# Designing a minibinder for a Streptomyces antitoxin

The target is the Xre-family antitoxin component of a Streptomyces toxin-antitoxin system. The site is a mostly helical surface near the start of the chain, where hydrophobic side chains lie among charged ones.

Target sequence: MNSENEGVDESGWDLEPGDESAPLIEAVGRLVRFCREQAGMRVADFAQAMGYGEDMIRKIERGARIPRVEFLDRADDVLNAHGHLRAFMEDVEKAQYPKKVRELKQMEDRAVEMLLYSNHNVHGLLQTREFAQALLGTWRPKLSAEDLDRAVAGRMARQVILQREPAAELSFVQEQVTLERPIGGTMVLRRQLEHLLEVAQLPNVEFQVMPTTRADHPGTSGRIQVLKFGDGTGAGRTDDEFGGRPVSSPRQLQILELRYGIIRTQALSPGESLAFIEQALGAL

The starting minibinder has 89 residues and two helices: MEDLTIEELKKLRKELIKEAAEVLIEIFDLAYEKFKASSSNGSSESNSKEAEELMEIAFPVLYEFRARLKEIDERIERLEEEEFEDDDD

Co-folded model of the target and the binder:
Amino acid sequence: MNSENEGVDESGWDLEPGDESAPLIEAVGRLVRFCREQAGMRVADFAQAMGYGEDMIRKIERGARIPRVEFLDRADDVLNAHGHLRAFMEDVEKAQYPKKVRELKQMEDRAVEMLLYSNHNVHGLLQTREFAQALLGTWRPKLSAEDLDRAVAGRMARQVILQREPAAELSFVQEQVTLERPIGGTMVLRRQLEHLLEVAQLPNVEFQVMPTTRADHPGTSGRIQVLKFGDGTGAGRTDDEFGGRPVSSPRQLQILELRYGIIRTQALSPGESLAFIEQALGAL
Amino acid sequence: MEDLTIEELKKLRKELIKEAAEVLIEIFDLAYEKFKASSSNGSSESNSKEAEELMEIAFPVLYEFRARLKEIDERIERLEEEEFEDDDD
Repeated sequence: MNSENEGVDESGWDLEPGDESAPLIEAVGRLVRFCREQAGMRVADFAQAMGYGEDMIRKIERGARIPRVEFLDRADDVLNAHGHLRAFMEDVEKAQYPKKVRELKQMEDRAVEMLLYSNHNVHGLLQTREFAQALLGTWRPKLSAEDLDRAVAGRMARQVILQREPAAELSFVQEQVTLERPIGGTMVLRRQLEHLLEVAQLPNVEFQVMPTTRADHPGTSGRIQVLKFGDGTGAGRTDDEFGGRPVSSPRQLQILELRYGIIRTQALSPGESLAFIEQALGAL
Repeated sequence: MEDLTIEELKKLRKELIKEAAEVLIEIFDLAYEKFKASSSNGSSESNSKEAEELMEIAFPVLYEFRARLKEIDERIERLEEEEFEDDDD
């Protein structure tokens, strides 16, 4: 059942015990309460002006709930807070990211389909251990030996999704250059390409190569990752200058799926892609 | 930056958030107490101005916190690998 207040979305997150953002959310809640009392508003009046329930306002004020950034923006106007609440929007938005990352792992476990376009590197689900080690070894600042080993082990452990039951349908499109850069040297690359031929044989995997001769596709703006769930919802991720932005709105997901569809039509067919890899192996 | 592991960076992140928030809470609590004292005594303009001045102290704390948190978060994101790949290159 969908319950809506007029003009206000009550979406947000209850703060879990031990959340590392808890002190910051408590500080924000203290500021909201101060601004409300300075404005002379009771909780009931503020809740009505915001289109929220009183319990939600009390949770926010005591730091029990991570508010949406739109709450802070509108509360600043309602309470005449002179930008003081608005100033914390960026910090509250960042408090949401750790929860979204944890939820991505849970979403992977529930995904029935994944659409994966990679333009910088071989996707982590496709990497051999030695390729992953070589790739992470090129990173700067340099990882300690212990951090490198843990990162490689973690990447390998996530590959269980390739053979999970029930199966997820996995679609990969890899830019040609990600298959040609000899990260770790020629022998590591050879084994990586041999591994791709093996993974591509899995019944739930479609693997395609985007050749460098394709000029007219939307993949030049960055990688695309889309998870689709059995209930018809989805989640996505796209590149931007600050890392990645989680995407879950139906409209934004439709855009990512449109772009992925175009990318898939411009890529080599699965059969052509396997032939490409075999020719690349022969040339090594 | 070989000095810090992902675990050490996450611990530093948690300590930074706690330290910054404790300072902000102290400032906001003091501002709130000064405001409540002015309401009790009827001297609202002087205490309200002091509350506003305390808010202006809070924003430099917030901005320094953001800068340090951004640096830590970018470092953590580079070190963590997931099936979607870290995109902080």

Everything said here about binding, structures and outcomes alike, comes from computed predictions rather than measurements. Each mutant is compared with the parent sequence, meaning the best design so far. Residues belong to the binder unless identified as the target's.

## The middle of the helices and the far end of helix 2

Is Ala21Ile/Phe65Met something I'd regret ordering? Probably: predicted binding gets far worse, and the parent sequence stays. Ala21 on helix 1 originally rests against target Pro23, and Phe65 on helix 2 against target Leu24. The mutant cannot be placed reliably on the target. Branched isoleucine may be too bulky here, though either mutation could be responsible.

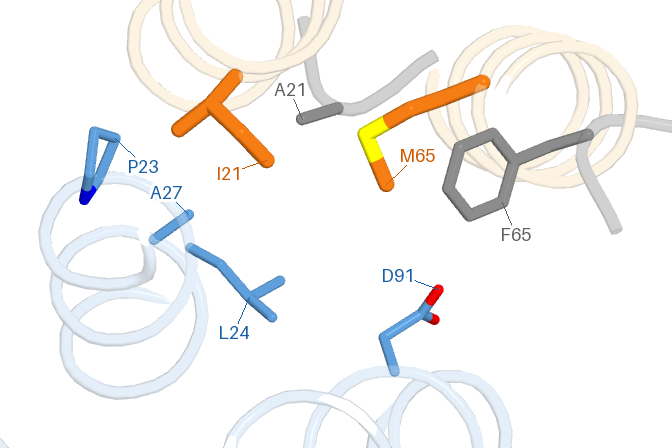
Ala21Ile/Phe65Met beside target Pro23, Leu24, Ala27 and Asp91, with old side chains gray, new ones orange and target residues blue. Throughout, dashed lines are the polar contacts of just the one model drawn; the text counts only contacts that most of the models share.

If the binder carried Arg78Lys/Glu81Asp, would it bind more strongly? No, predicted binding stays about the same, so neither mutation is kept. Late in helix 2, Arg78 lies against target Trp139 and hydrogen bonds to the backbone of target Arg140, while lysine finds no lasting partner. Position 81 goes from grazing target Arg158 to grazing target Phe242. These outlying contacts seem to add little.

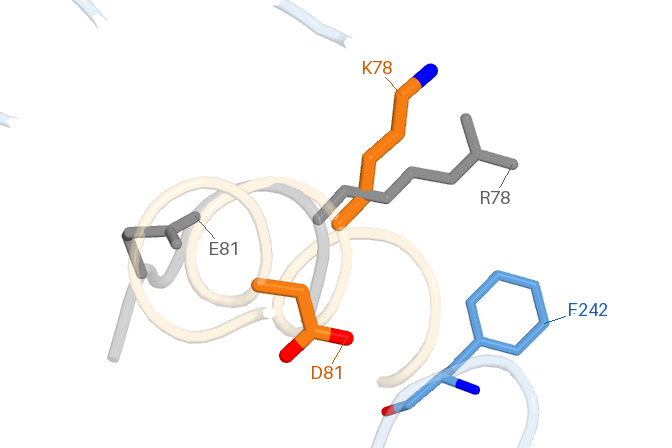
Arg78Lys/Glu81Asp with target Phe242, the old binder superimposed on the new pose.

Can you tell me whether Asp29Asn/Arg66Glu improves or worsens binding? It worsens predicted binding severely and is dropped. In the parent sequence, Asp29 on helix 1 forms a salt bridge with target Arg30. Arg66 on helix 2 pairs with target Glu90 and Asp91 and hydrogen bonds to the backbone of target Ala87. No trustworthy model of the mutant complex emerges. Glutamate may be repelled by those acids, and asparagine gives up a charge pairing, but the effects cannot be separated.

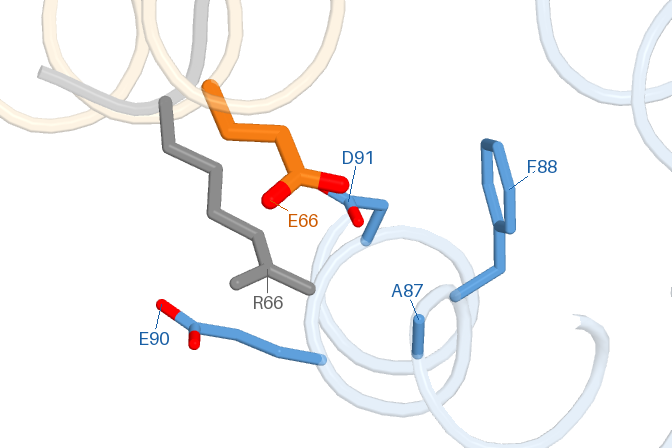
Arg66Glu overlaid on the earlier design's pose, with target Ala87, Phe88, Glu90 and Asp91.

Would I regret ordering Ala21Gly/Glu82Arg? No, it improves predicted binding and becomes the parent sequence. Where alanine leaned on target Pro23, glycine only skims target Pro23, Leu24 and Ala27. On helix 2, Glu82 hardly reached target Arg158, whereas Arg82 lies against target Trp139 and Leu143 and hydrogen bonds through its backbone to target Arg155. Elsewhere, Lys18 meets target Pro23, and Arg13 bonds to the backbone of target Lys94. The gain could reflect extra room at position 21, arginine's long reach, or both.

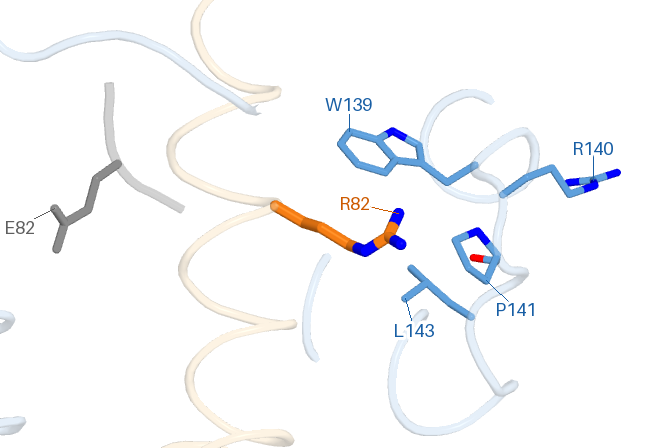
Glu82Arg with target Trp139, Arg140, Pro141 and Leu143, the old binder superimposed on the new pose.

## Early helix 1 and the hydrophobic face

Would Leu4Asp/Ile17Ala make binding stronger? No, it is predicted to weaken it, and the mutant is set aside. Leu4, in the opening loop, loses a faint touch with target Arg150, and shortening Ile17 removes its contact with target Ser21. The binder shifts, and Ala31 parts from target Phe34. The larger side chain at position 17 may help seat helix 1, though it is not tested alone.

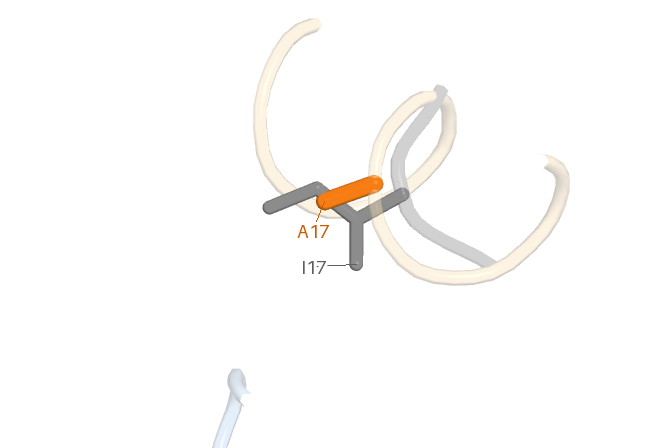
Ile17Ala, with the old binder superimposed on the new pose and no target residue near enough to draw.

Does Lys14Asn/Phe65Tyr improve or worsen binding? Neither: it looks neutral in the prediction and is not kept. Asparagine sits against target Glu20 just as lysine does. Tyrosine gives up Phe65's contacts with target Leu24 and Asp91, but new contacts elsewhere, including Phe59 with target Phe88, may compensate.

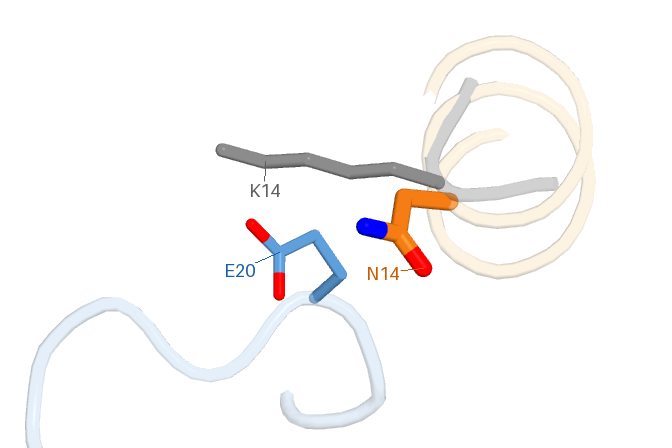
Lys14Asn with target Glu20, the old binder superimposed on the new pose.

Is Leu4Ala/Lys10Glu/Gly21Pro/Met55Phe an order I'd regret? Probably: predicted binding falls sharply, so the parent sequence stands. Leu4 and Lys10 have little or no contact to lose, but Gly21 lies close to the target, and Met55 on helix 2 nestles among target Leu31, Phe34 and His84. The mutant has no dependable placement. Proline could distort helix 1, and a rigid ring might not fit where flexible methionine does, although neither idea is tested separately.

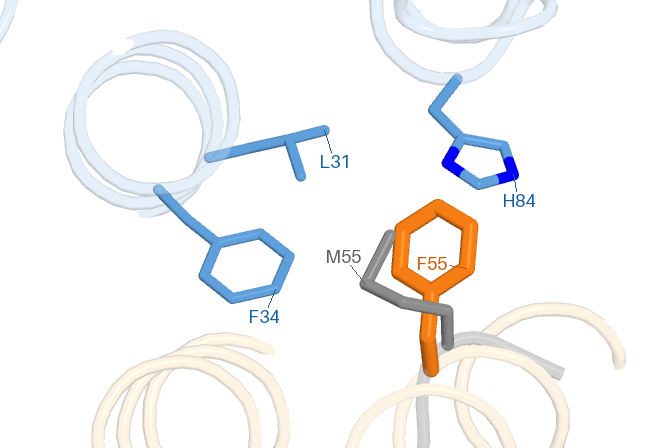
Met55Phe overlaid on the earlier design's pose, with target Leu31, Phe34 and His84.

## The acidic end of helix 2

If the binder carried Arg75Gln/Asp88Glu, would it hold on more tightly? No, computed binding is much the same, and the mutations are left behind. Gln75 loses a salt bridge with target Asp147 but also removes a positive charge near target Arg150. Glu88 keeps the salt bridge with target Arg223, loses a backbone hydrogen bond to target Ser118 and approaches the like-charged target Asp239. These changes may cancel or simply matter little.

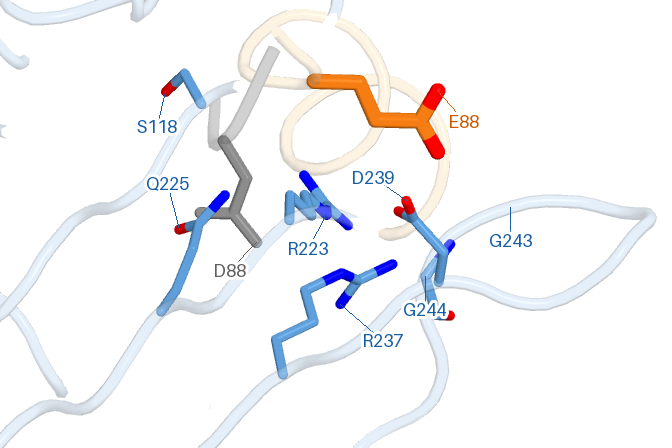
Asp88Glu among target residues including Ser118, Arg223, Gln225 and Asp239.

Can you tell me whether Glu85Ile/Asp87Pro helps or hurts? Neither, by prediction, so the parent sequence is unchanged. Ile85 trades a slight touch with target Arg223 for hydrophobic contact with target Phe242. Pro87 gives up salt bridges with target Arg155 and Arg158, and its backbone hydrogen bond moves from target His123 to target Arg223. Tolerance of such different chemistry suggests this end is only loosely engaged.

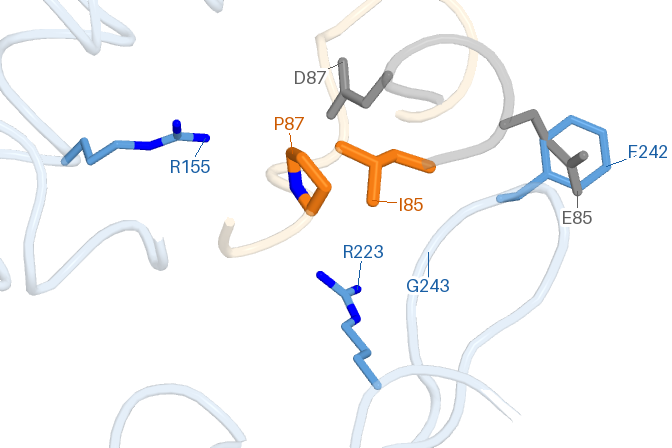
Glu85Ile/Asp87Pro with target Arg155, Arg223, Phe242 and Gly243, the old binder superimposed on the new pose.

Would I be sorry I ordered Glu77Asp/Glu85Gln? Not really: predicted binding is about level, though the mutant is not adopted. Glu77 only brushed target Tyr97, while Asp77 pairs with target Lys99 but also sits near target Glu103, which may offset the attraction. Gln85 loses the marginal contact with target Arg223, and the binder's pose moves.

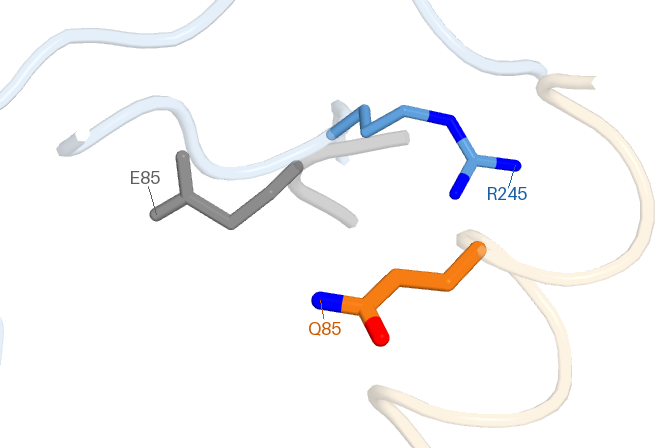
Glu85Gln with target Arg245, the old binder superimposed on the new pose.

## Along helix 1 and across to helix 2

Would Tyr32Arg/Phe84Leu strengthen binding? No, it is expected to stay about the same, and the parent sequence remains. Like tyrosine, Arg32 lies across target Arg33, Phe34 and Glu37. It adds a salt bridge to the glutamate but puts positive charge beside the target's arginine, plausibly an even trade. Near the end of helix 2, Leu84 retains only a trace of phenylalanine's contact with target Arg237.

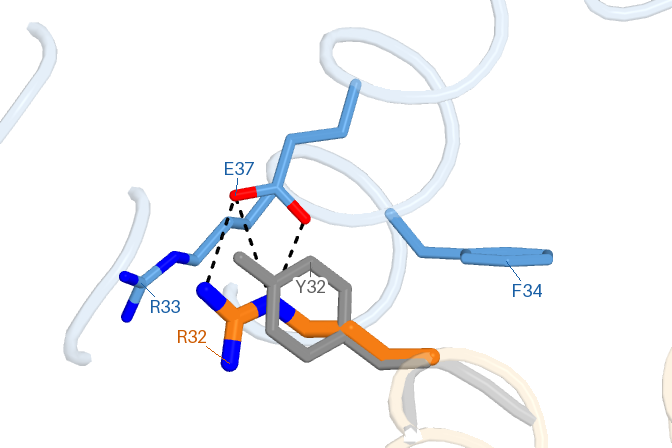
Tyr32Arg with target Arg33, Phe34 and Glu37, the old binder superimposed on the new pose.

Is Ile6Leu/Glu22Asp better or worse for binding? Neither: it is predicted to be neutral and is not carried forward. Position 6 has no stable contact before or after, and either acid at position 22 merely grazes target Pro23. Conservative swaps at such positions probably have little to disturb.

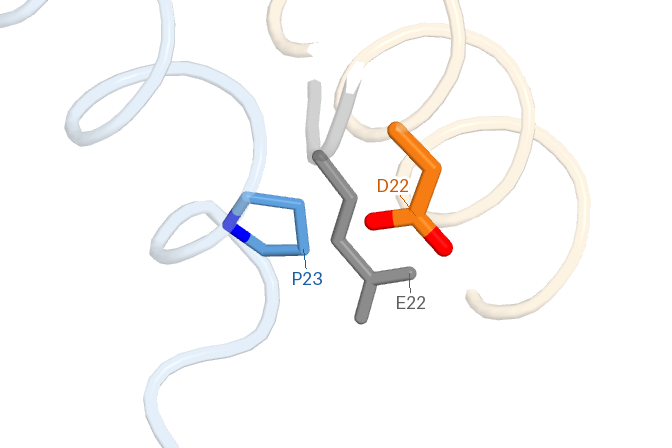
Glu22Asp beside target Pro23.

Is Lys10Tyr/Ile25Thr/Phe35Leu/Lys36Met something I'd regret ordering? No, modelled binding improves, and this becomes the parent sequence. Tyr10 reaches target Pro98, where lysine had no regular partner. Ile25 rested on target Glu26 and Ala27; threonine stays against the former and hydrogen bonds to the latter's backbone. Leu35 preserves phenylalanine's contacts with target Phe34, Glu37 and Gln38, and Met36 replaces a salt bridge to target Glu37 with simple packing. Phe59 also picks up target Phe88. Threonine's hydroxyl offers a plausible explanation, but no single mutation can take the credit.

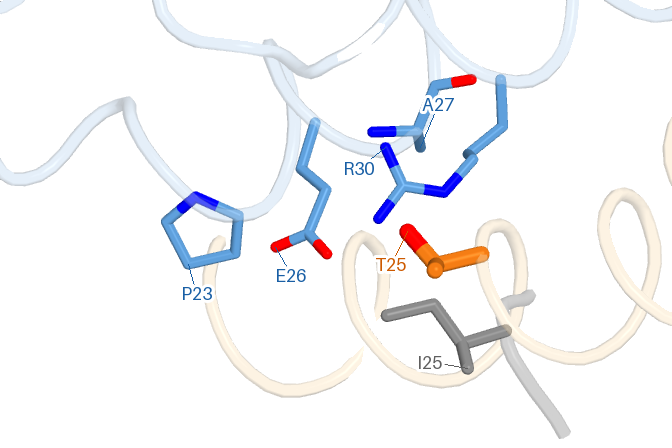
Ile25Thr with target Pro23, Glu26, Ala27 and Arg30.

If the binder carried Ser39Lys/Arg66Gln, would binding get stronger? Yes, it is predicted to, and both mutations are kept. Ser39 had no consistent contact, whereas the longer lysine forms a salt bridge with target Glu37 and hydrogen bonds to its backbone. Gln66 preserves the bond to the backbone of target Ala87 and exchanges arginine's salt bridge with target Asp91 for a hydrogen bond. Meanwhile, Asp73 pairs with target Lys94, and Tyr10 leaves target Pro98. Either mutation may drive the gain, but position 66 apparently does not need a positive charge.

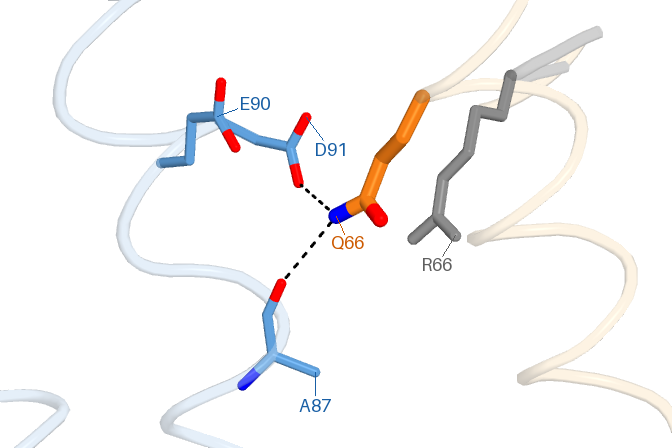
Arg66Gln with target Ala87, Glu90 and Asp91.

## The interface as a whole

That last mutant is the best design overall, with a confidently modelled interface and far better predicted binding than the start. It carries Lys10Tyr/Ala21Gly/Ile25Thr/Phe35Leu/Lys36Met/Ser39Lys/Arg66Gln/Glu82Arg.

Final sequence: MEDLTIEELYKLRKELIKEAGEVLTEIFDLAYEKLMASKSNGSSESNSKEAEELMEIAFPVLYEFQARLKEIDERIERLEEREFEDDDD

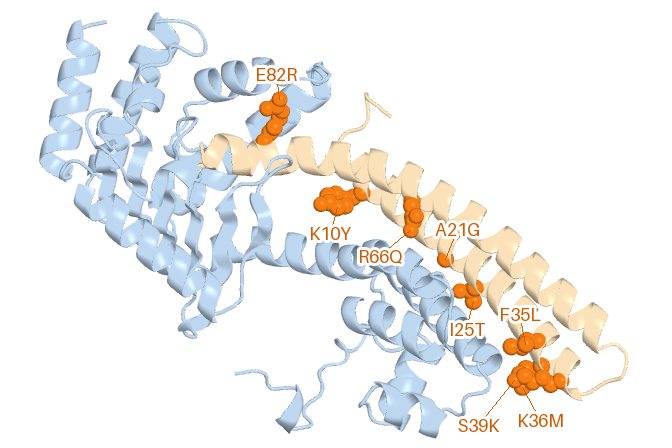
The final complex, with the target pale blue, the binder pale orange and side chains that differ from the start shown as orange spheres.

The predictions favor a hydrophobic face covering target Leu31, Phe34, Ala87 and Phe88. Aromatic Phe28 and Phe59 supply it, along with Leu24, Met55, Leu62 and the small Ala31 and Ala51. Most of these are never mutated, so their importance is inferred from contacts. Positions 32 and 35 appear to suit side chains long enough to lie across target Phe34 and Glu37, aromatic or not.

Around that face, the models favor matched polar groups: positive Arg13 and Lys39 opposite target Glu20 and Glu37, negative Asp29 opposite target Arg30 and Arg33, and Asp73 opposite target Lys94. Neutral hydrogen bond donors suit positions 25 and 66. The acidic end of helix 2 tolerates varied mutations and holds no steady contact in the final model.

The predictions also favor keeping position 21 tiny. The things to avoid, each seen only alongside other mutations, are bulk or proline at 21, a shortened side chain at 17, a ring at 55, loss of the charge at 29, and an acid at 66 facing target Glu90 and Asp91.